The binder covers a patch of short strands and loops on a type VI secretion protein from Sphingomonas, where exposed proline, alanine and leucine side chains lie among several lysines. The binder is a 65-residue miniprotein with three helices. All structures and outcomes described here are model predictions, and none has been tested experimentally.

Target sequence: MRAWVKVSLGTIGSAMFLAAAGVAAKQPEAAPPPPQVNALLACQSITESAERLACYDKAAAGISEAVAKKDIVVYDRESVRKTKRGLFGFSIPDLGIFGGDDDSVEVKQIEGEIVSTAFNADGGYIFRLADGSRWSQTDGKPIALPPESGDKVVVKKGALGSFILSVGKQPGVKVERIN

Starting binder sequence: DKEKIRKLDPQDVIDYNLAENKLDKFEDKSYEDLTEEEKKEYERLDQANWKAYEKLTKELAKLLA

Computed backbone of the complex, before any changes:
Amino acid sequence: MRAWVKVSLGTIGSAMFLAAAGVAAKQPEAAPPPPQVNALLACQSITESAERLACYDKAAAGISEAVAKKDIVVYDRESVRKTKRGLFGFSIPDLGIFGGDDDSVEVKQIEGEIVSTAFNADGGYIFRLADGSRWSQTDGKPIALPPESGDKVVVKKGALGSFILSVGKQPGVKVERIN
Amino acid sequence: DKEKIRKLDPQDVIDYNLAENKLDKFEDKSYEDLTEEEKKEYERLDQANWKAYEKLTKELAKLLA
């Protein structure tokens, strides 16, 4: 019943090969403000002072309730940037929750200081940075001036989801975050 | 030790930086999402980056000796 009838549906599935074409969606735009915030902002157009005050009081109570119930969460730009900085090096999809492609909160690189080094199984470096992050070398490139505690590093995004760590002014090596 | 990095031939530093910068267009992509033409271009640019890295690192090693 199922397999052989599916052969006919497989012909219709030929038409479905097309459906795969619609999947490469761009990052979504920033989410619209919550209804509770819009309700507050709408109060500004009320000309009678007592009515405007009552509108603000109701809207403020609505925001307070929504925050307490965790129906909304309030972040400023600095808090978003700190969160994205703490997640630097992890492959985490950007869902547009914090303003999408807003460059003011994008973290393209971090600066750090080496606290200690170790070797991975392939003989590359593991770098432990002062912020607690640990980065394991993945590319087998030699580092001419060996990294030492106290050395400054820059870690930036590289090609294809990789990260590039540069010790001082030396050329960078590929790394992955391991904590 | 870091003073020796300043003695590198500026052209070797420039070549490395250019090779690194050419890979920037792949920053937000995954290998599996690349077309065959893009895979060939990535591999070419990655090989050029590795050669520039190797040249620069060898010159630095000579200065350390």

Every mutation is in the binder, and every residue numbered above 100 belongs to the target. Each round is built on the best design so far, which changes only when a variant outperforms it.

Round 1 puts arginine in place of Lys2, methionine in place of Tyr42 and lysine in place of Tyr53. Lys2 forms a salt bridge with Asp151, and Tyr42 rests against Leu160. Tyr53, in the third helix, lies against Lys141, Pro171 and Val173 and hydrogen bonds to the Pro142 backbone. Relative to the starting design, the combination is predicted to strongly disfavor complex formation. The variant has no reliable docked position. Losing two interface rings is a plausible cause, although the three effects cannot be separated.

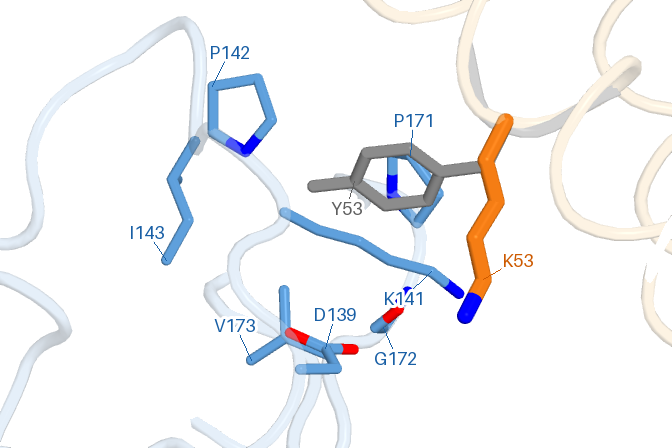
Lysine in place of Tyr53, overlaid on the earlier pose near Lys141, Pro142, Pro171 and Val173, with the old side chain gray, the new one orange and target residues blue. In every panel, a dashed line is a polar contact in that particular model; the text goes by what most predictions agree on, which may be fewer bonds.

Round 2 puts lysine in place of Leu64, which touches Ala144 and Leu145 from the end of the third helix. In this binder, the mutation is not expected to alter binding appreciably. Lys64 keeps only the Leu145 contact, and the Lys2 salt bridge disappears. At this edge, lysine's hydrocarbon stem may be an adequate substitute for leucine.

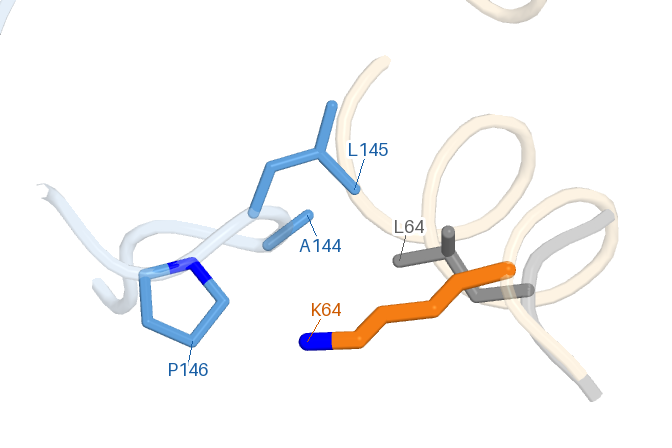
Lysine in place of Leu64, beside Ala144, Leu145 and Pro146.

Round 3 puts isoleucine in place of Leu56, which sits against Pro171. In our screen, this is predicted to leave binding essentially unchanged. Ile56 still meets Pro171, while Leu60 loses touch with Gln170. The two isomers probably cover the proline about equally well.

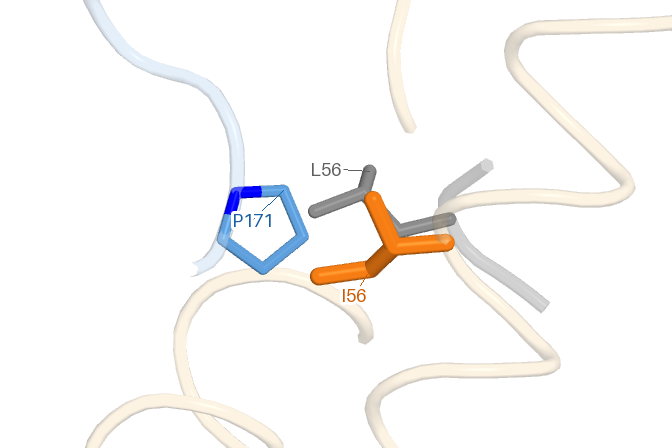
Isoleucine in place of Leu56, beside Pro171.

Round 4 puts arginine in place of Glu27, a second-helix residue lying against Lys157. With arginine introduced, the modelled affinity holds steady. Arg27 contacts Lys157 and Gly158 but brings its positive charge near Lys108, and the Lys2 salt bridge is again absent. Tolerance of a charge reversal suggests that charge matters little here.

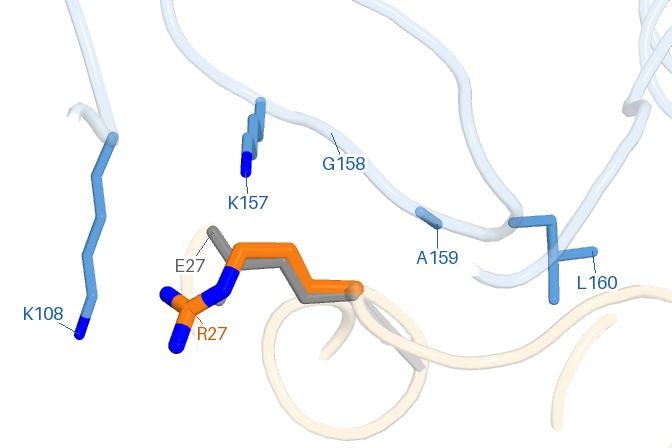
Arginine in place of Glu27 near Lys108, Lys157 and Gly158, with the old binder overlaid on the new pose.

Round 5 puts methionine in place of Leu56, the neighbor of Pro171. The predicted binding outcome is a gain over the starting design, and this variant becomes the best design so far. Met56 touches the same proline, and the hydrogen bond from Asn49 to Lys141 is lost, so the contacts alone do not explain the improvement. A flexible, unbranched chain may fit the proline ring more closely.

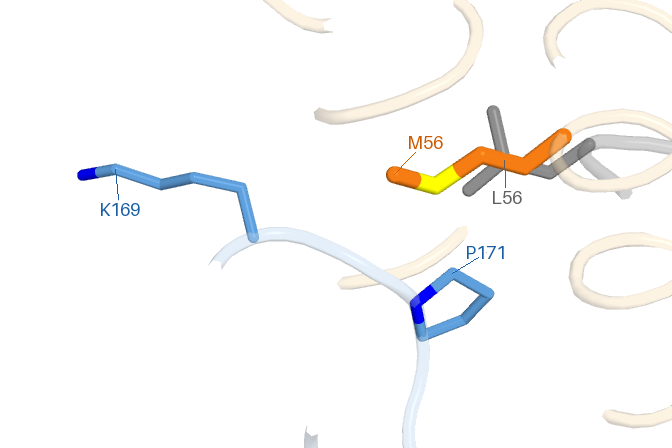
Methionine in place of Leu56, beside Lys169 and Pro171.

Round 6 puts glutamine in place of Phe26, which lies on Ala159 and Leu160 and shares a backbone hydrogen bond with Leu160. Relative to the best design so far, glutamine seems to strongly disfavor the modelled complex. Gln26 holds no stable target contact, and Glu27 leaves Lys157. New polar links, from Asp24 to Lys156, Asp28 to the Gly161 backbone and Tyr42 to Lys174, apparently cannot replace a ring seated on this nonpolar spot.

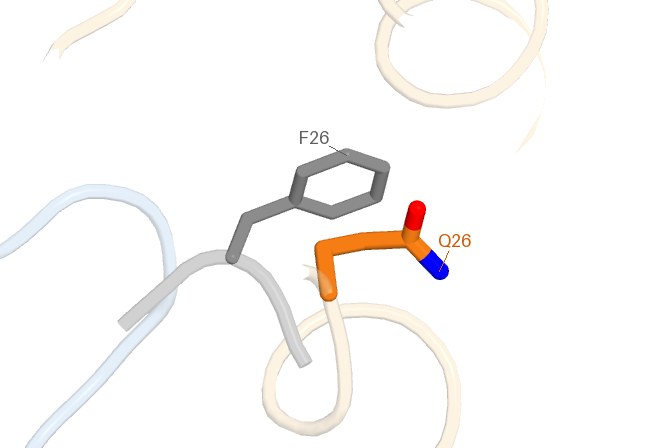
Glutamine in place of Phe26, with the old binder overlaid on the new pose and no target residue close enough to draw.

Round 7 puts isoleucine in place of Leu23, which only grazes Ala159. In this binder, the mutation is predicted to reduce binding. Ile23 grazes Ala159 too, but its surroundings shift: Asp24 pairs with Lys156, Glu27 forms a backbone hydrogen bond with Gly161, and Glu20 no longer lies against Lys156. Branching close to the backbone may disturb how the second helix sits.

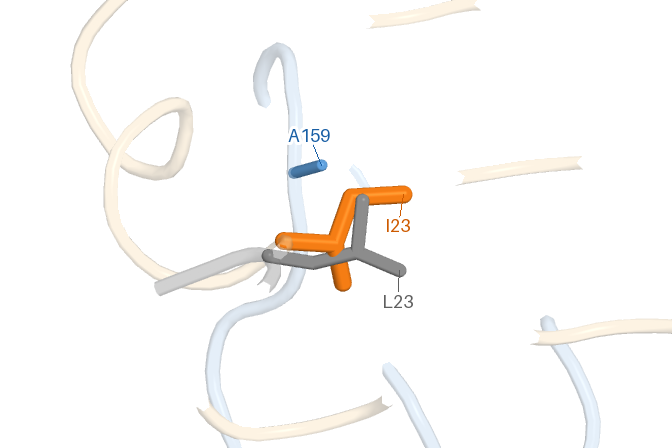
Isoleucine in place of Leu23, beside Ala159.

Round 8 puts tryptophan in place of Tyr16, which rests on Pro171 and hydrogen bonds to the Gly172 backbone. The screen predicts that this weakens binding. Trp16 touches both residues but lacks the hydrogen bond, and Glu20 again loses its packing on Lys156 as Asp24 pairs with that lysine. The larger ring probably cannot make up for the missing hydroxyl.

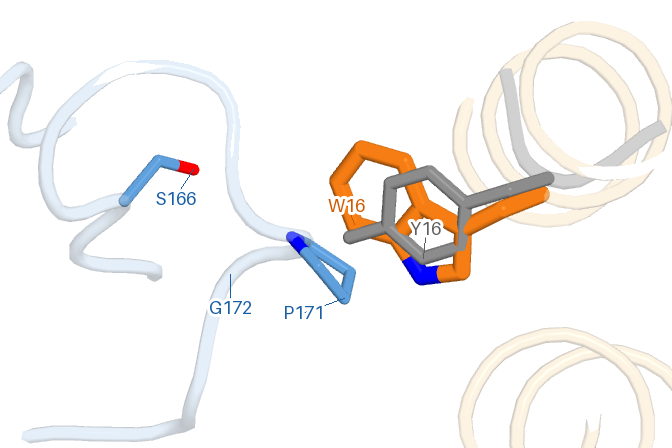
Tryptophan in place of Tyr16, beside Ser166, Pro171 and Gly172.

Round 9 puts asparagine in place of Phe26, histidine in place of Tyr53 and alanine in place of Leu60. Phe26 covers Ala159 and Leu160, Tyr53 spans Lys141, Pro142, Pro171 and Val173, and Leu60 touches Ala144 and Gln170. With all three introduced, the computed affinity falls sharply. No dependable pose emerges. Each replacement is smaller and offers less nonpolar surface, so any of them could contribute.

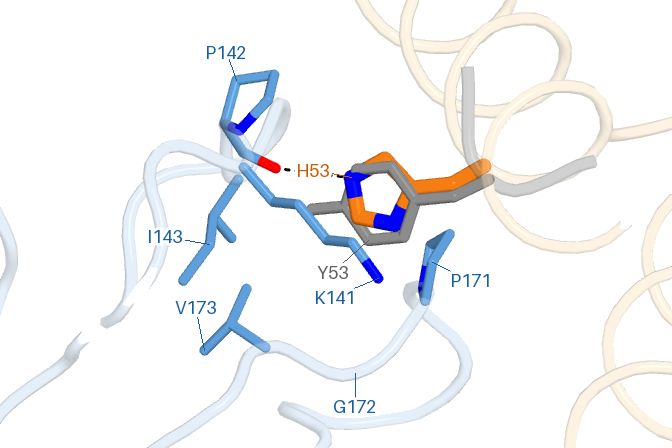
Histidine in place of Tyr53, near Lys141, Pro142, Pro171 and Val173.

Round 10 puts leucine in place of Lys2, glutamine in place of Leu23 and aspartate in place of Ser30. Lys2 now touches Leu145 as well as pairing with Asp151, while Leu23 and Ser30 only brush Ala159 and Leu160, respectively. The predicted binding outcome, against the best design so far, is a large loss. Leu2 has no lasting contact, Asp1 meets Leu145 instead, and the other two positions remain marginal. The salt bridge vanishes without penalty in rounds 2 and 4, so greater polarity beside Ala159 and Leu160 may share the blame.

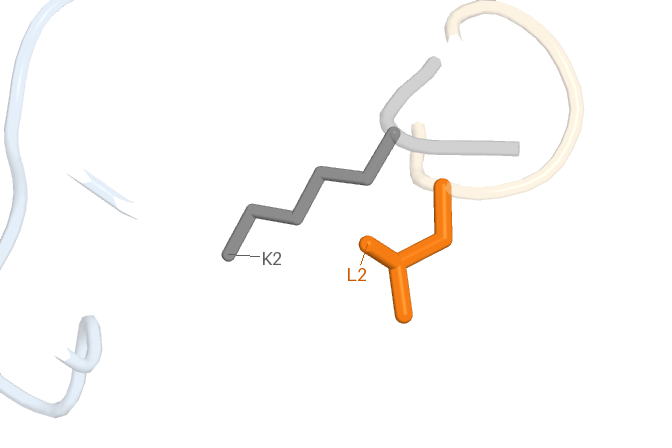
Leucine in place of Lys2, with the old binder overlaid on the new pose and no target residue near enough to show.

Round 11 puts glutamate in place of Tyr53, the ring that contacts Lys141, Pro171, Val173 and the Pro142 backbone. Relative to the best design so far, this single mutation is predicted to strongly disfavor complex formation. Glu53 still touches Lys141 and Pro171, but loses Val173 and the hydrogen bond and forms no salt bridge. The site appears to need tyrosine's reach and hydroxyl more than a charge opposite to the lysine's.

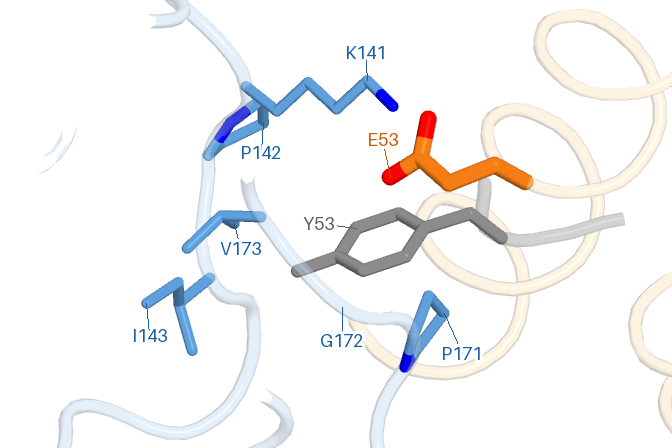
Glutamate in place of Tyr53, near Lys141, Pro142, Pro171 and Val173.

Round 12 puts leucine in place of Phe26, the partner of Ala159 and Leu160. In this binder, leucine is expected to reduce binding greatly. The model cannot place the variant with confidence. Taken with the glutamine result, this suggests that hydrophobicity alone is insufficient and that the ring's size and flat shape matter.

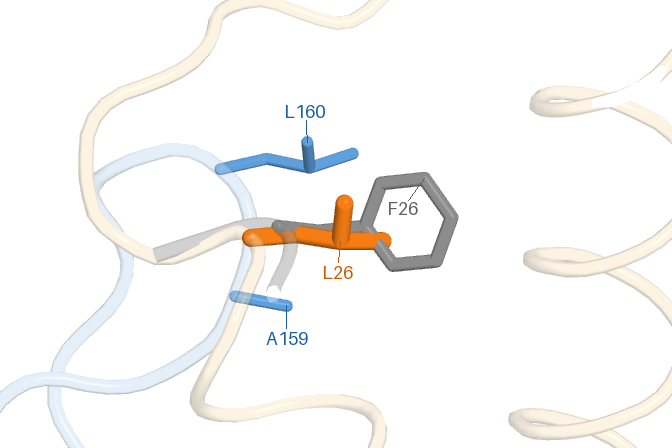
Leucine in place of Phe26, beside Ala159 and Leu160.

Round 13 puts glutamine in place of Asp46, which pairs with Lys174 in the starting design but now hardly reaches it. In our screen, the mutation is predicted to weaken binding. Gln46 is similarly peripheral to Lys174. The likely cost is the negative charge, which can attract a lysine without close contact.

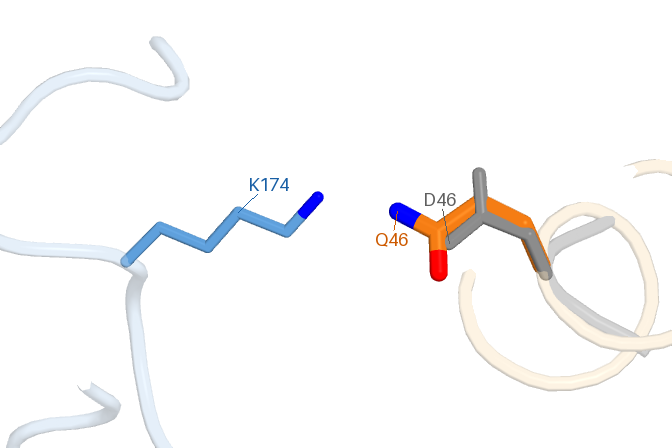
Glutamine in place of Asp46, near Lys174.

Round 14 puts phenylalanine in place of Tyr31, asparagine in place of Leu34 and glutamate in place of Trp50. In the binder's loop, Tyr31 rests on Leu160 and Leu34 skims it, while Trp50 lies along Lys141. With these introduced, the predicted affinity drops steeply. The complex has no trustworthy arrangement. Replacing two nonpolar side chains with polar ones may harm the interface or the binder's own fold, but no single mutation can be blamed.

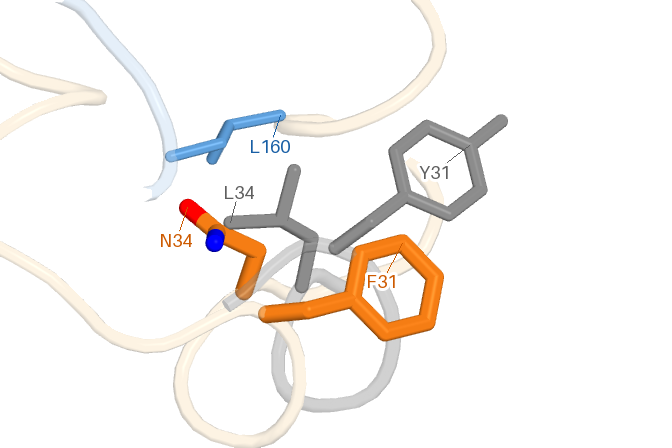
Phenylalanine in place of Tyr31 and asparagine in place of Leu34, overlaid on the earlier pose near Leu160.

Round 15 puts valine in place of Ile5, valine in place of Glu27 and glutamate in place of Asp46. At this stage Ile5 lightly touches Leu145, Lys169 and Gln170, Glu27 lies against Lys157 and pairs with Lys108, and Asp46 scarcely reaches Lys174. The computed binding outcome is a gain over the best design so far, and all three mutations are carried forward. Val5 settles against Lys169, Val27 trades its lysine contacts for Gly158, and Glu46 forms a salt bridge with Lys174. A longer acid at position 46 fits the inference from round 13, but the credit belongs to the set.

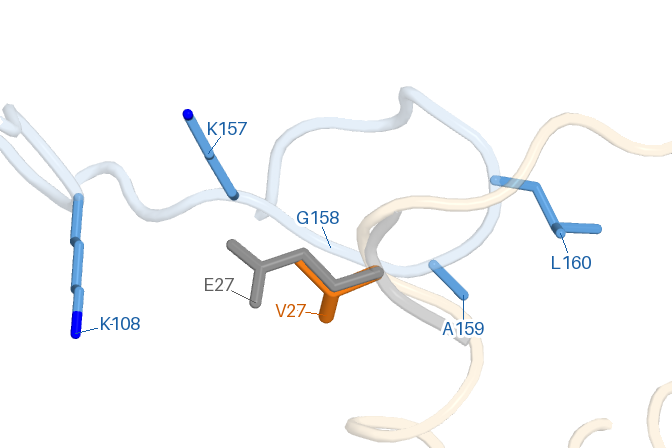
Valine in place of Glu27, near Lys108, Lys157 and Gly158.

Round 16 puts aspartate in place of Arg6, a first-helix residue with no consistent target contact. Relative to the best design so far, aspartate seems to favor the modelled complex, and it is kept. Asp6 forms a salt bridge with Lys169. The reversal probably helps by turning an unpaired positive charge near this lysine into an attraction.

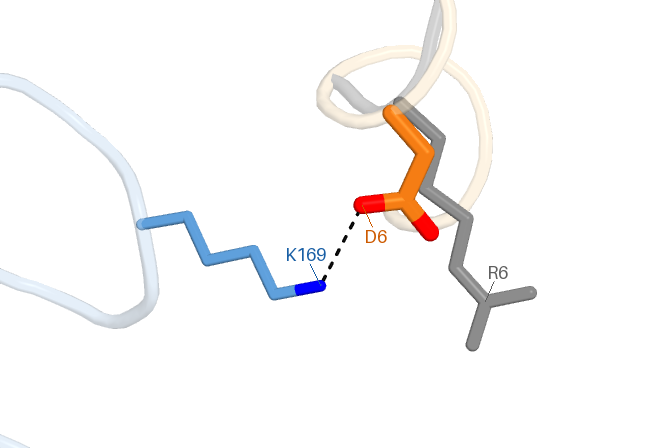
Aspartate in place of Arg6, beside Lys169.

Round 17 puts phenylalanine in place of Tyr16, methionine in place of Phe26 and tryptophan in place of Tyr42. Tyr16 contacts Pro171 and the Gly172 backbone, Phe26 covers Ala159 and Leu160, and Tyr42 also meets Leu160. In this binder, the trio is predicted to reduce binding substantially. Phe16 keeps Pro171 but loses the hydrogen bond, Met26 keeps Ala159 and its backbone bond but no longer packs against Leu160, and Trp42 still touches Leu160. Elsewhere, Leu23 gains Ala159, Asp24 gains Lys156 and Asn49 gains Lys141, while Leu60 leaves Gln170 and Leu64 leaves Ala144. The losses at positions 16 and 26 echo earlier rounds and may account for the result, though neither is isolated here.

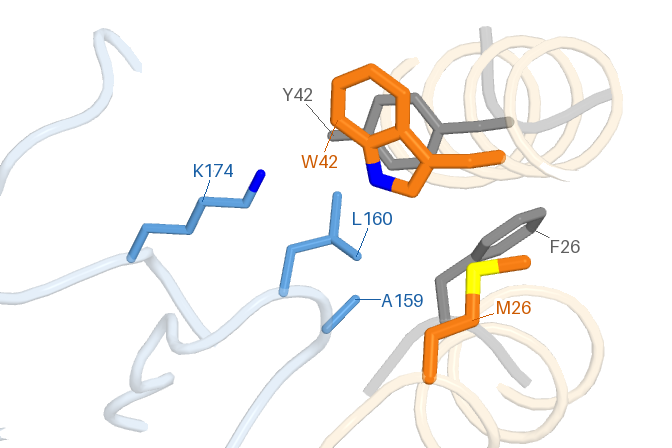
Methionine in place of Phe26 and tryptophan in place of Tyr42, near Ala159, Leu160 and Lys174.

Round 18 puts tryptophan in place of Met56, which lies against Pro171. The screen predicts weaker binding, so methionine stays. Trp56 reaches Gln170 as well as Pro171, but the added contact does not help. With leucine and isoleucine comparable and methionine ahead of both, the site may favor an adaptable chain over a bulky, rigid ring.

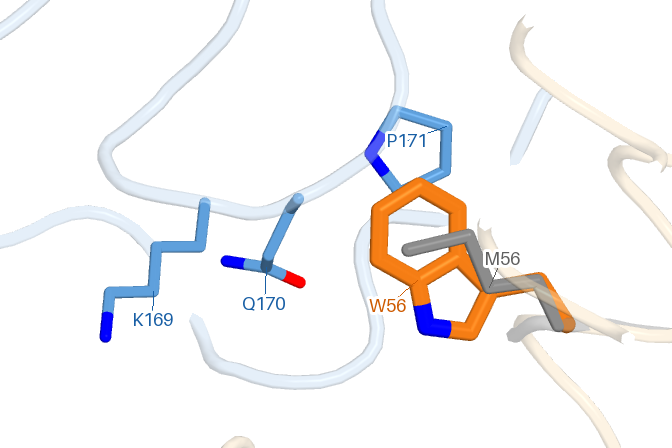
Tryptophan in place of Met56, beside Lys169, Gln170 and Pro171.

The best design overall is that of round 16, carrying Val5, Asp6, Val27, Glu46 and Met56. It is predicted to bind far better than the starting design, and its interface is modelled with confidence.

Final binder sequence: DKEKVDKLDPQDVIDYNLAENKLDKFVDKSYEDLTEEEKKEYERLEQANWKAYEKMTKELAKLLA

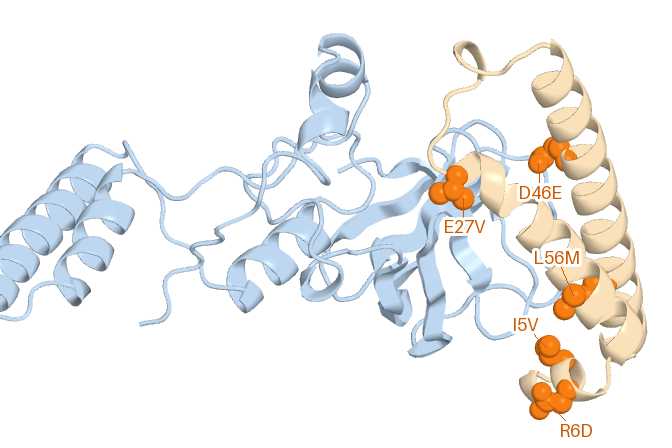
The whole final complex, with the target pale blue, the binder pale orange and the side chains that differ from the start as orange spheres.

The predictions favor a binder that covers two nonpolar areas of this target. At Ala159 and Leu160, they favor phenylalanine at binder position 26, accompanied by Tyr31, Leu34 and Tyr42 around Leu160, with leucine retained at position 23. Around Pro171, they favor tyrosines at positions 16 and 53, which combine ring contacts with hydrogen bonds to the backbones of Gly172 and Pro142, and a flexible methionine at position 56. Trp50 along Lys141, and Thr57 and Leu60 on Ala144, extend this surface, although their individual contributions are untested.

Around these areas, the predictions favor acidic side chains within reach of target lysines: Asp6 for Lys169, Glu46 for Lys174 and, though it is never varied, Glu20 for Lys156. Positions 27 and 64 appear more permissive. They disfavor replacing the ring at position 26 with a polar or aliphatic chain, exchanging Tyr53 for a charge, neutralizing position 46, and introducing tryptophan at position 16 or 56, even where it touches more of the target.